User: Which surface of the target does this antibody Fv cover? The target is the molybdopterin synthase sulfur carrier subunit from a Vulcanimicrobiota bacterium.

Target sequence: MQVRVLAFARLREMLETSEARVELPQGARIADVWEALERRFPALRGQSSWIRIACNGRLVDPNQSLLDGDEVALLPPVGGG

Starting Fv: VH: QVQLVQSGAEVKKPGSSVKVSCKASGGTFGNQAVSWVRQAPGQGLEWMGWIITTRGITNYAQKFQGRVIITADESSNTAYMELNSLKSEDTAVYYCAKGDNDDDDDTGDLLGGGFAIWGQGTMVTVSS VL: DIVLTQTPLSLPVSLGDQASISCRSSQSLVNPDGESMLHWYLQKPGQSPKLLIYKASNRYSGVPDRFSGSGSGTDFTLKISRVEAEDLGVYFCSQNVSLETITFGAGTKLELK

Computed backbone of the complex, before any changes:
Amino acid sequence: MQVRVLAFARLREMLETSEARVELPQGARIADVWEALERRFPALRGQSSWIRIACNGRLVDPNQSLLDGDEVALLPPVGGG
Amino acid sequence: QVQLVQSGAEVKKPGSSVKVSCKASGGTFGNQAVSWVRQAPGQGLEWMGWIITTRGITNYAQKFQGRVIITADESSNTAYMELNSLKSEDTAVYYCAKGDNDDDDDTGDLLGGGFAIWGQGTMVTVSS
Amino acid sequence: DIVLTQTPLSLPVSLGDQASISCRSSQSLVNPDGESMLHWYLQKPGQSPKLLIYKASNRYSGVPDRFSGSGSGTDFTLKISRVEAEDLGVYFCSQNVSLETITFGAGTKLELK
């Protein structure tokens, strides 16, 4: 299955892109997206406790299951700038 | 500086819905979230939720989950707040508000350092 | 939810007095960058709130230097060195340390004796 990962705010600088497609096994959850992203983007390692995730426009927890074509947005912590 | 211009006052019956608009004038919302905040007469401020208008990403306060719907129309630079199943205790002034991150080229803060820009408020009165 | 407790709820003053308003948070407001995400607003009757201080101690553009903010973590103070008539109204503290919930203190009414 494939999901679209969107980066916002300072995360766009860290990933050097606004969007990426991520391949995952069927039945994957938000936590699996995070693992795949850390492998692909080493700058994200150690950041998971600070970054919030939205799935299809709503904030979700790491245990939410994903479907093919889902949109996963990475939202940075408040502050900075 | 962007200005937030809200729709006019409304009088509603219990059990109905209201939809308040918030238009960005003199610019756009950018990638920053727009929040909705209400204030009952003589009371404090209560955050209802936010939207990131470019992608329609929303988050609602638990108290309003299931009754509030926050949307945006990027082409018209307008955000909307709809509150359903109105009760008398929903009588309030409803504000939209956002941070002031003029240097937001997609690397800035989504919420900013406080609500720098507020709409003028929309009085919603719920009475029989 | 993070609870913000303001004291006092009412603060009678004479013009020219120094005024001090406290905001205490039930949880730390420090973000990953070490900033305290507490903000102060003034609301005059019939008006929208106006941002005075952001991130505990930073004056927003156009705010007179008689306003100052201090504190970090959980205990915060707003001071007005010499109260003027235009400073009368209700002061709110607010926090946005995370994306999930934004909260406000109950307000402090600054009014003439």
């Amino acid at each position: 299955m494939q999901v679209r990962v969107l980066a916002f705010a300072r995360l766009r600088e860290m990933l050097e892109t606004s969007e990426a497609r991520v391949e995952l096994p069927q039945g994957a959850r938000i936590a699996d997206v995070w693992e795949a992203l850390e492998r692909r983007f080493p700058a994200l390692r150690g950041q998971s406790s600070w970054i919030r995730i939205a799935c299809n426009g709503r904030l979700v927890d790491p245990n939410q299951s994903l479907l093919d074509g889902d949109e996963v947005a990475l939202l940075p912590p408040v502050g900075g700038g | 500086q962007v200005q937030l211009v809200q729709s006019g006052a409304e009088v509603k019956k219990p059990g109905s819905s209201v939809k308040v608009s918030c238009k960005a004038s003199g610019g756009t919302f950018g990638n920053q979230a727009v929040s909705w905040v209400r204030q009952a007469p003589g009371q404090g401020l209560e955050w209802m939720g936010w939207i990131i208008t470019t992608r329609g990403i929303t988050n609602y306060a638990q108290k309003f989950q299931g009754r509030v719907i926050i949307t945006a129309d990027e082409s018209s630079n307008t955000a909307y707040m709809e509150l359903n199943s109105l009760k008398s205790e929903d009588t309030a002034v409803y504000y939209c508000a956002k941070g002031d991150n003029d240097d937001d080229d997609d690397t800035g803060d989504l919420l900013g350092g406080g609500f720098a820009i507020w709409g003028q408020g929309t009085m919603v009165t719920v009475s029989s | 939810d993070i609870v913000l407790t303001q004291t006092p709820l009412s603060l009678p003053v004479s013009l020219g007095d120094q005024a001090s308003i406290s905001c205490r948070s039930s949880q730390s407001l420090v973000n990953p960058d070490g900033e305290s995400m507490l903000h102060w607003y003034l609301q005059k009757p019939g008006q929208s709130p106006k941002l005075l201080i952001y991130k505990a101690s930073n004056r927003y553009s156009g705010v007179p230097d008689r306003f100052s903010g201090s504190g970090s973590g959980t205990d915060f103070t707003l001071k007005i060195s010499r109260v003027e008539a235009e400073d009368l109204g209700v002061y709110f503290c607010s926090q946005n340390v995370s994306l999930e919930t934004i909260t406000f203190g109950a307000g402090t009414k600054l009014e003439l004796k």

Advisor: It covers the C-terminal tail, P76 to G81, and an adjoining face that includes F8, L75 and several arginines. The structures and outcomes here all come from computation, with no assay behind them. H: and L: mark the binder's heavy and light chains, each numbered sequentially, and target residues have no prefix. The baseline is the best design so far.

User: The first step is L:D33Q, in CDR-L1. The aspartate forms a salt bridge with R10 and hydrogen-bonds to the G80 backbone. What happens?

Advisor: The variant scores below the baseline. Glutamine is longer and uncharged, but with no reliable pose the cause remains open.

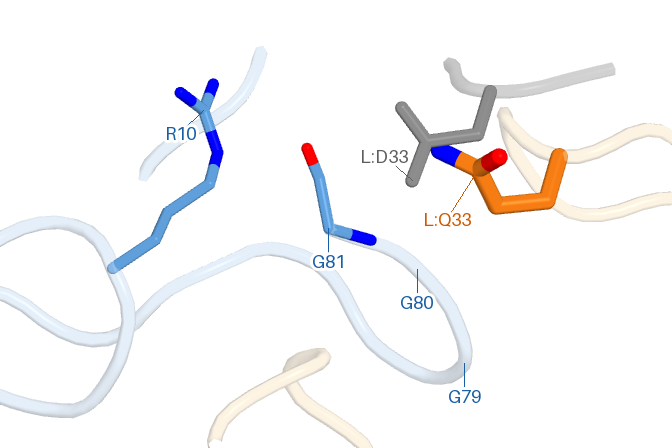
L:D33Q near R10 and G79 to G81, with the old side chain gray, the new one orange and target residues blue. Here and below, any dashes link polar atoms that lie close in one sampled model; the text goes by what most predictions agree on, which may be fewer bonds.

User: What about H:G56R, where the CDR-H2 glycine only grazes G57?

Advisor: The modelled interaction is essentially unchanged, so the glycine stays. Arginine also just grazes G57 and apparently finds no useful partner.

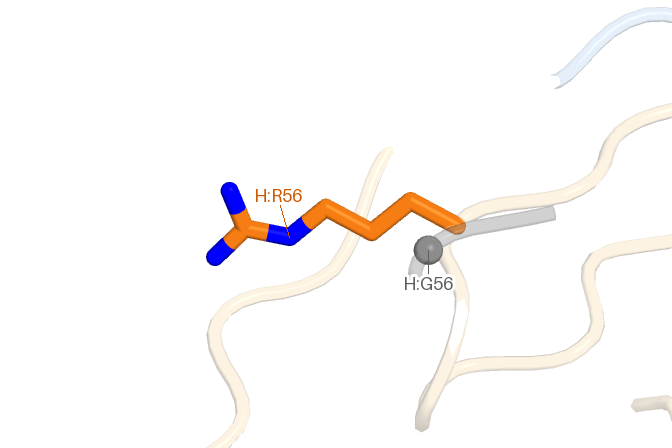
H:G56R, with no target residue near enough to draw.

User: Nearby is H:T58W. The threonine hydrogen-bonds to the G57 backbone.

Advisor: This outperforms the baseline in silico and is carried forward. Tryptophan packs against G57 and R58, and its backbone hydrogen-bonds with those of G57 and L59. The broad ring and extended backbone pairing probably secure this loop, outweighing the lost contacts of H:R55 with L6 and H:Y60 with R58.

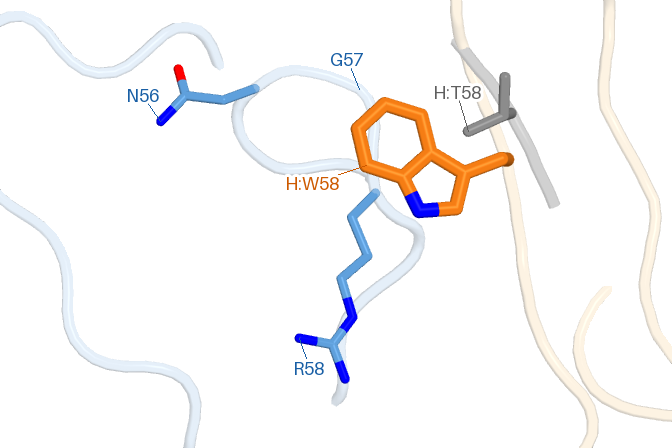
H:T58W beside N56, G57 and R58.

User: How does L:S98P fare? This CDR-L3 serine lightly brushes R52 and V78.

Advisor: It scores far below the baseline, and no pose can be trusted. Proline restricts the backbone and removes its amide hydrogen, which may distort the loop that presents L:L99 and L:E100 to the target.

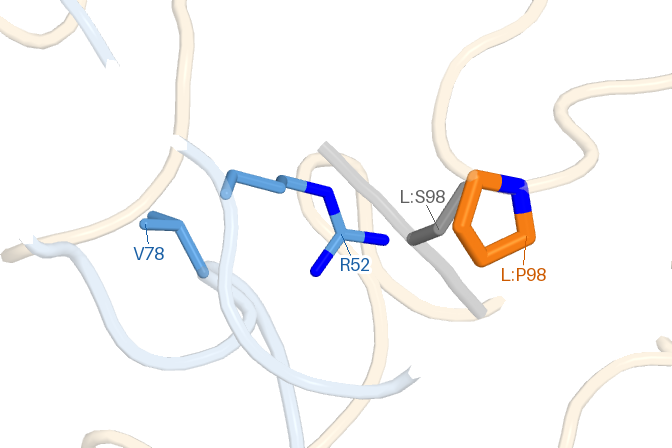
L:S98P with R52 and V78.

User: And L:P32R, replacing a proline that rests against W50 and P77?

Advisor: That is expected to reduce affinity sharply. The model settles on no clear pose, but a flexible, charged arginine is plausibly a poor substitute for a compact ring against these nonpolar residues.

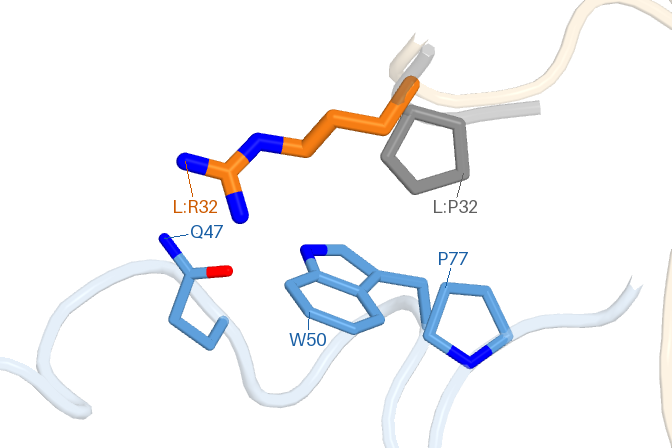
L:P32R overlaid on the earlier design's pose, with Q47, W50 and P77.

User: Next door is L:N31H. The asparagine hydrogen-bonds to the V78 backbone.

Advisor: The modelled interaction gets weaker, and the binder's placement is uncertain. Histidine can form hydrogen bonds too, but its ring may not fit where the small amide meets the tail.

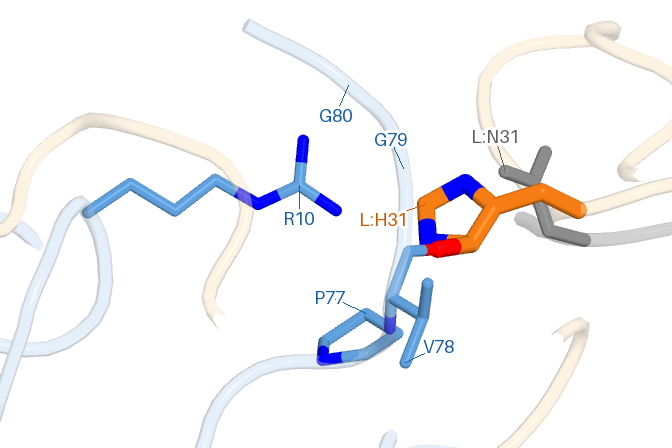
L:N31H with R10 and P77 to G80.

User: What does L:D33S do? In the current baseline, the aspartate's contact is its salt bridge with R10.

Advisor: It scores about level, and the baseline stands. Serine only skims G80 and G81, so the salt bridge seems dispensable. Lost charge alone is therefore unlikely to explain the glutamine result.

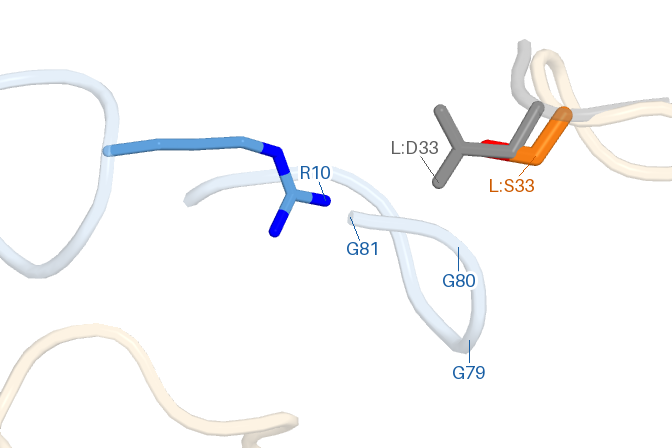
L:D33S near R10, G79, G80 and G81.

User: In CDR-H3, H:T107D replaces a threonine that makes only faint contact with A9.

Advisor: This is expected to enhance affinity, and it joins H:T58W in the baseline. Aspartate packs against F8 and A9, hydrogen-bonds to the A9 backbone and forms a salt bridge with R12. A short acid likely suits a spot offering both a backbone partner and a positive charge.

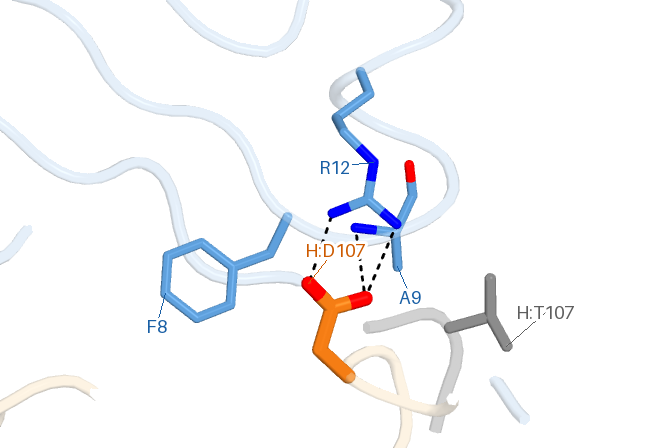
H:T107D with F8, A9 and R12, the old binder superposed on the new pose.

User: Then comes H:R55H. The arginine lies against F8, close to the similarly charged R12.

Advisor: The variant underperforms by a wide margin in silico. Histidine still packs on F8, while H:D107 loses its contact with that ring. Any relief of charge repulsion seems to matter less than arginine's reach or its support of the acidic CDR-H3.

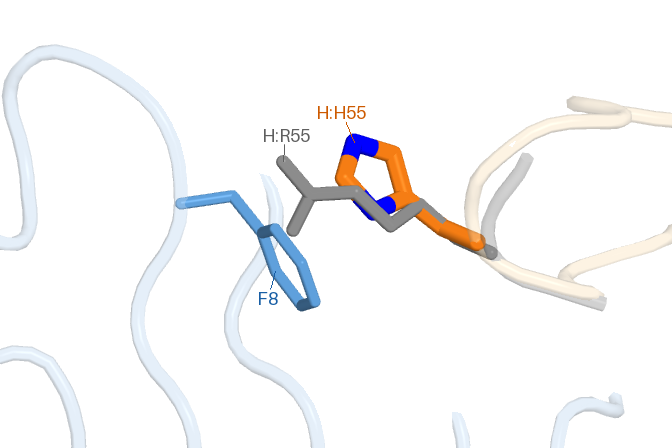
H:R55H next to F8.

User: What about H:D107I, at the aspartate that engages F8, A9 and R12?

Advisor: It scores below the baseline. Isoleucine keeps the F8 packing but loses the A9 contacts and the salt bridge, and H:L110 comes away from L75. Nonpolar bulk apparently cannot replace those polar interactions.

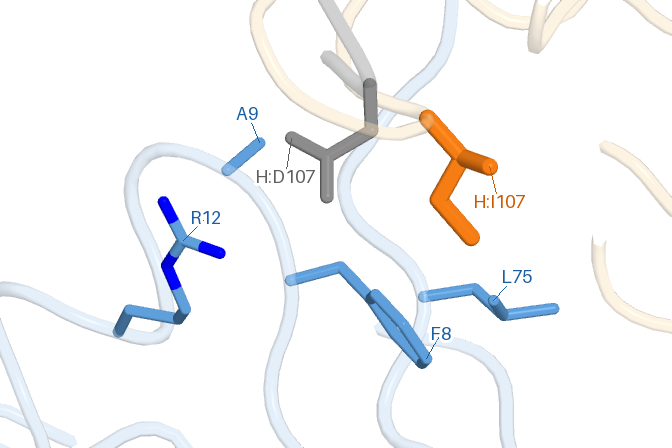
H:D107I among F8, A9, R12 and L75.

User: The next step is L:D33Y+L:E100D. The aspartate pairs with R10, while the glutamate packs against R52 and forms a salt bridge with it.

Advisor: The modelled interaction gets stronger, and both mutations enter the baseline. L:Y33 packs against R10, G79 and G80, while L:D100 keeps the packing and salt bridge at R52. CDR-H3 also shifts: H:D106 takes over the R12 salt bridge, H:D107 loses its F8 packing and A9 hydrogen bond, and H:D109 gains contact with V78.

A flat ring may suit the exposed glycine backbone, and a shorter acid may hold R52 well. Neither mutation is tested alone, so neither can take the credit.

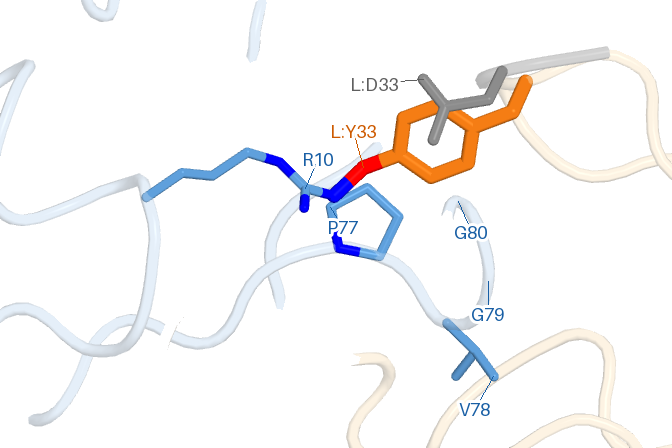
L:D33Y with R10 and P77 to G80.

User: How does H:R55H do on this baseline? The arginine still sits against F8 and near R12.

Advisor: It is again expected to reduce affinity, though less severely. Histidine retains the F8 contact, so the contacts leave the drop unexplained.

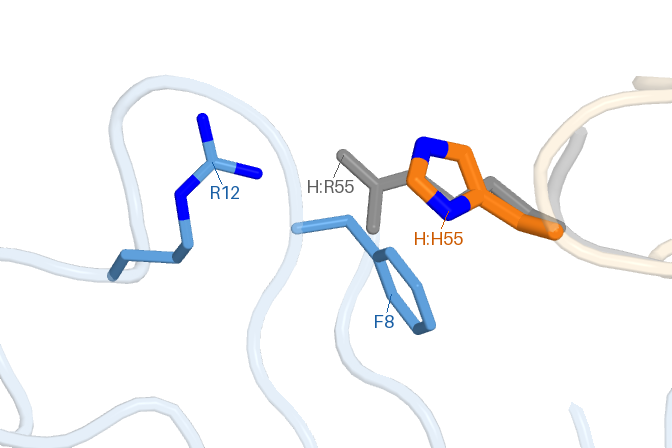
H:R55H with F8 and R12.

User: And H:R55H+L:T101V? That changes the same arginine plus a CDR-L3 threonine with no steady target contact.

Advisor: The pair underperforms the baseline in silico. Histidine packs on F8, and valine makes no lasting contact. Given the previous step, H:R55H is the likely cause.

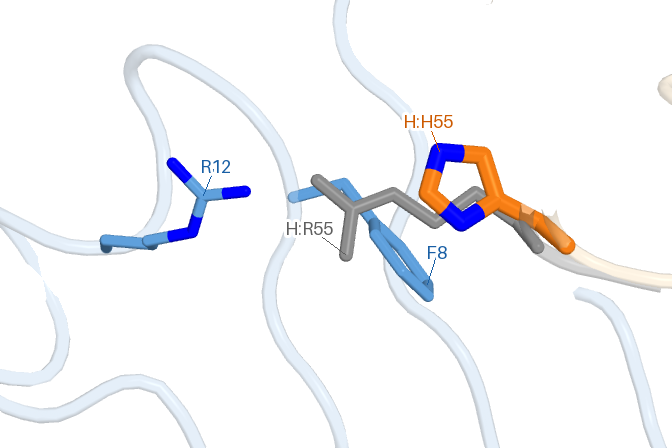
H:R55H from the paired mutations, beside F8 and R12.

User: What happens with L:N31Y, at the asparagine bonded to the V78 backbone?

Advisor: The modelled interaction gets much weaker, with no dependable pose. Both rings tried here lose ground, the larger one more, suggesting a tight space that favors the small amide.

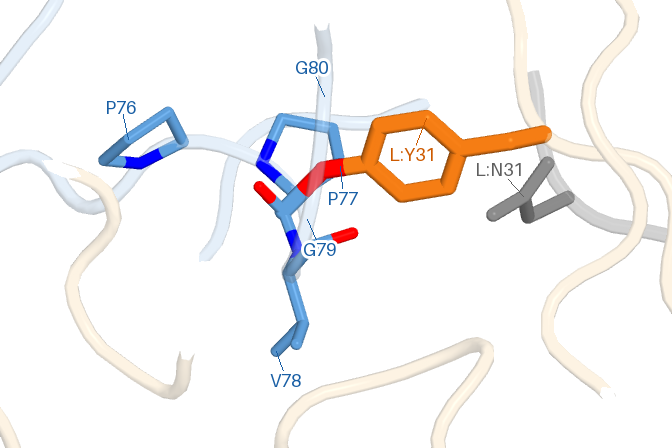
L:N31Y along the tail, P76 to G80.

User: And L:T101V by itself, at that threonine with no regular partner on the target?

Advisor: It scores much like the baseline and is not kept. Valine is similar in shape and likewise has no steady contact, although H:D106 loses its packing on R12. This supports attributing the earlier pair's decline to H:R55H.

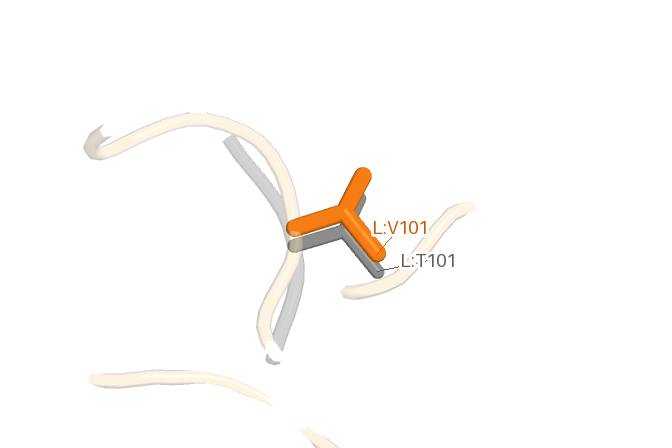
L:T101V, with no target residue within drawing range.

User: Which design comes out best overall?

Advisor: It carries H:T58W+H:T107D+L:D33Y+L:E100D and scores far above the start, with a moderately confident predicted interface.

Final Fv: VH: QVQLVQSGAEVKKPGSSVKVSCKASGGTFGNQAVSWVRQAPGQGLEWMGWIITTRGIWNYAQKFQGRVIITADESSNTAYMELNSLKSEDTAVYYCAKGDNDDDDDDGDLLGGGFAIWGQGTMVTVSS VL: DIVLTQTPLSLPVSLGDQASISCRSSQSLVNPYGESMLHWYLQKPGQSPKLLIYKASNRYSGVPDRFSGSGSGTDFTLKISRVEAEDLGVYFCSQNVSLDTITFGAGTKLELK

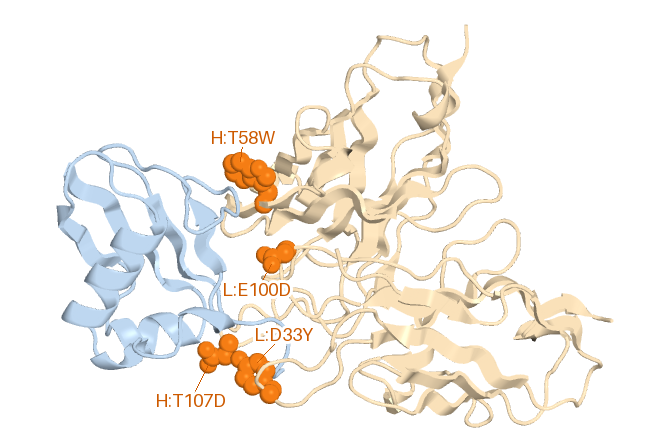
The final complex, with the target pale blue, the binder pale orange and side chains that differ from the start as orange spheres.

User: So what does this target want from a binder?

Advisor: The predictions favor gripping the tail through both backbone hydrogen bonds and packing. L:N31, H:D109 and L:E35 bond to the backbones of V78, G79 and G80, respectively. L:P32 rests on W50 and P77, and the leucines H:L110, H:L111 and L:L99 cover L75, P76 and V78.

They also favor tryptophan at H:58, against G57 and R58, and acids facing R12 and R52. Aspartate is the best residue tried at H:107, although in the final model it sits near the like-charged E13 and H:D106 holds R12. R10 does not seem to need an acid, and tyrosine at L:33 is supported only together with L:D100.

The predictions argue against rings at L:31, arginine at L:32, glutamine at L:33, proline at L:98 and isoleucine at H:107. At H:55 they favor keeping arginine over histidine against F8, despite the nearby charge of R12.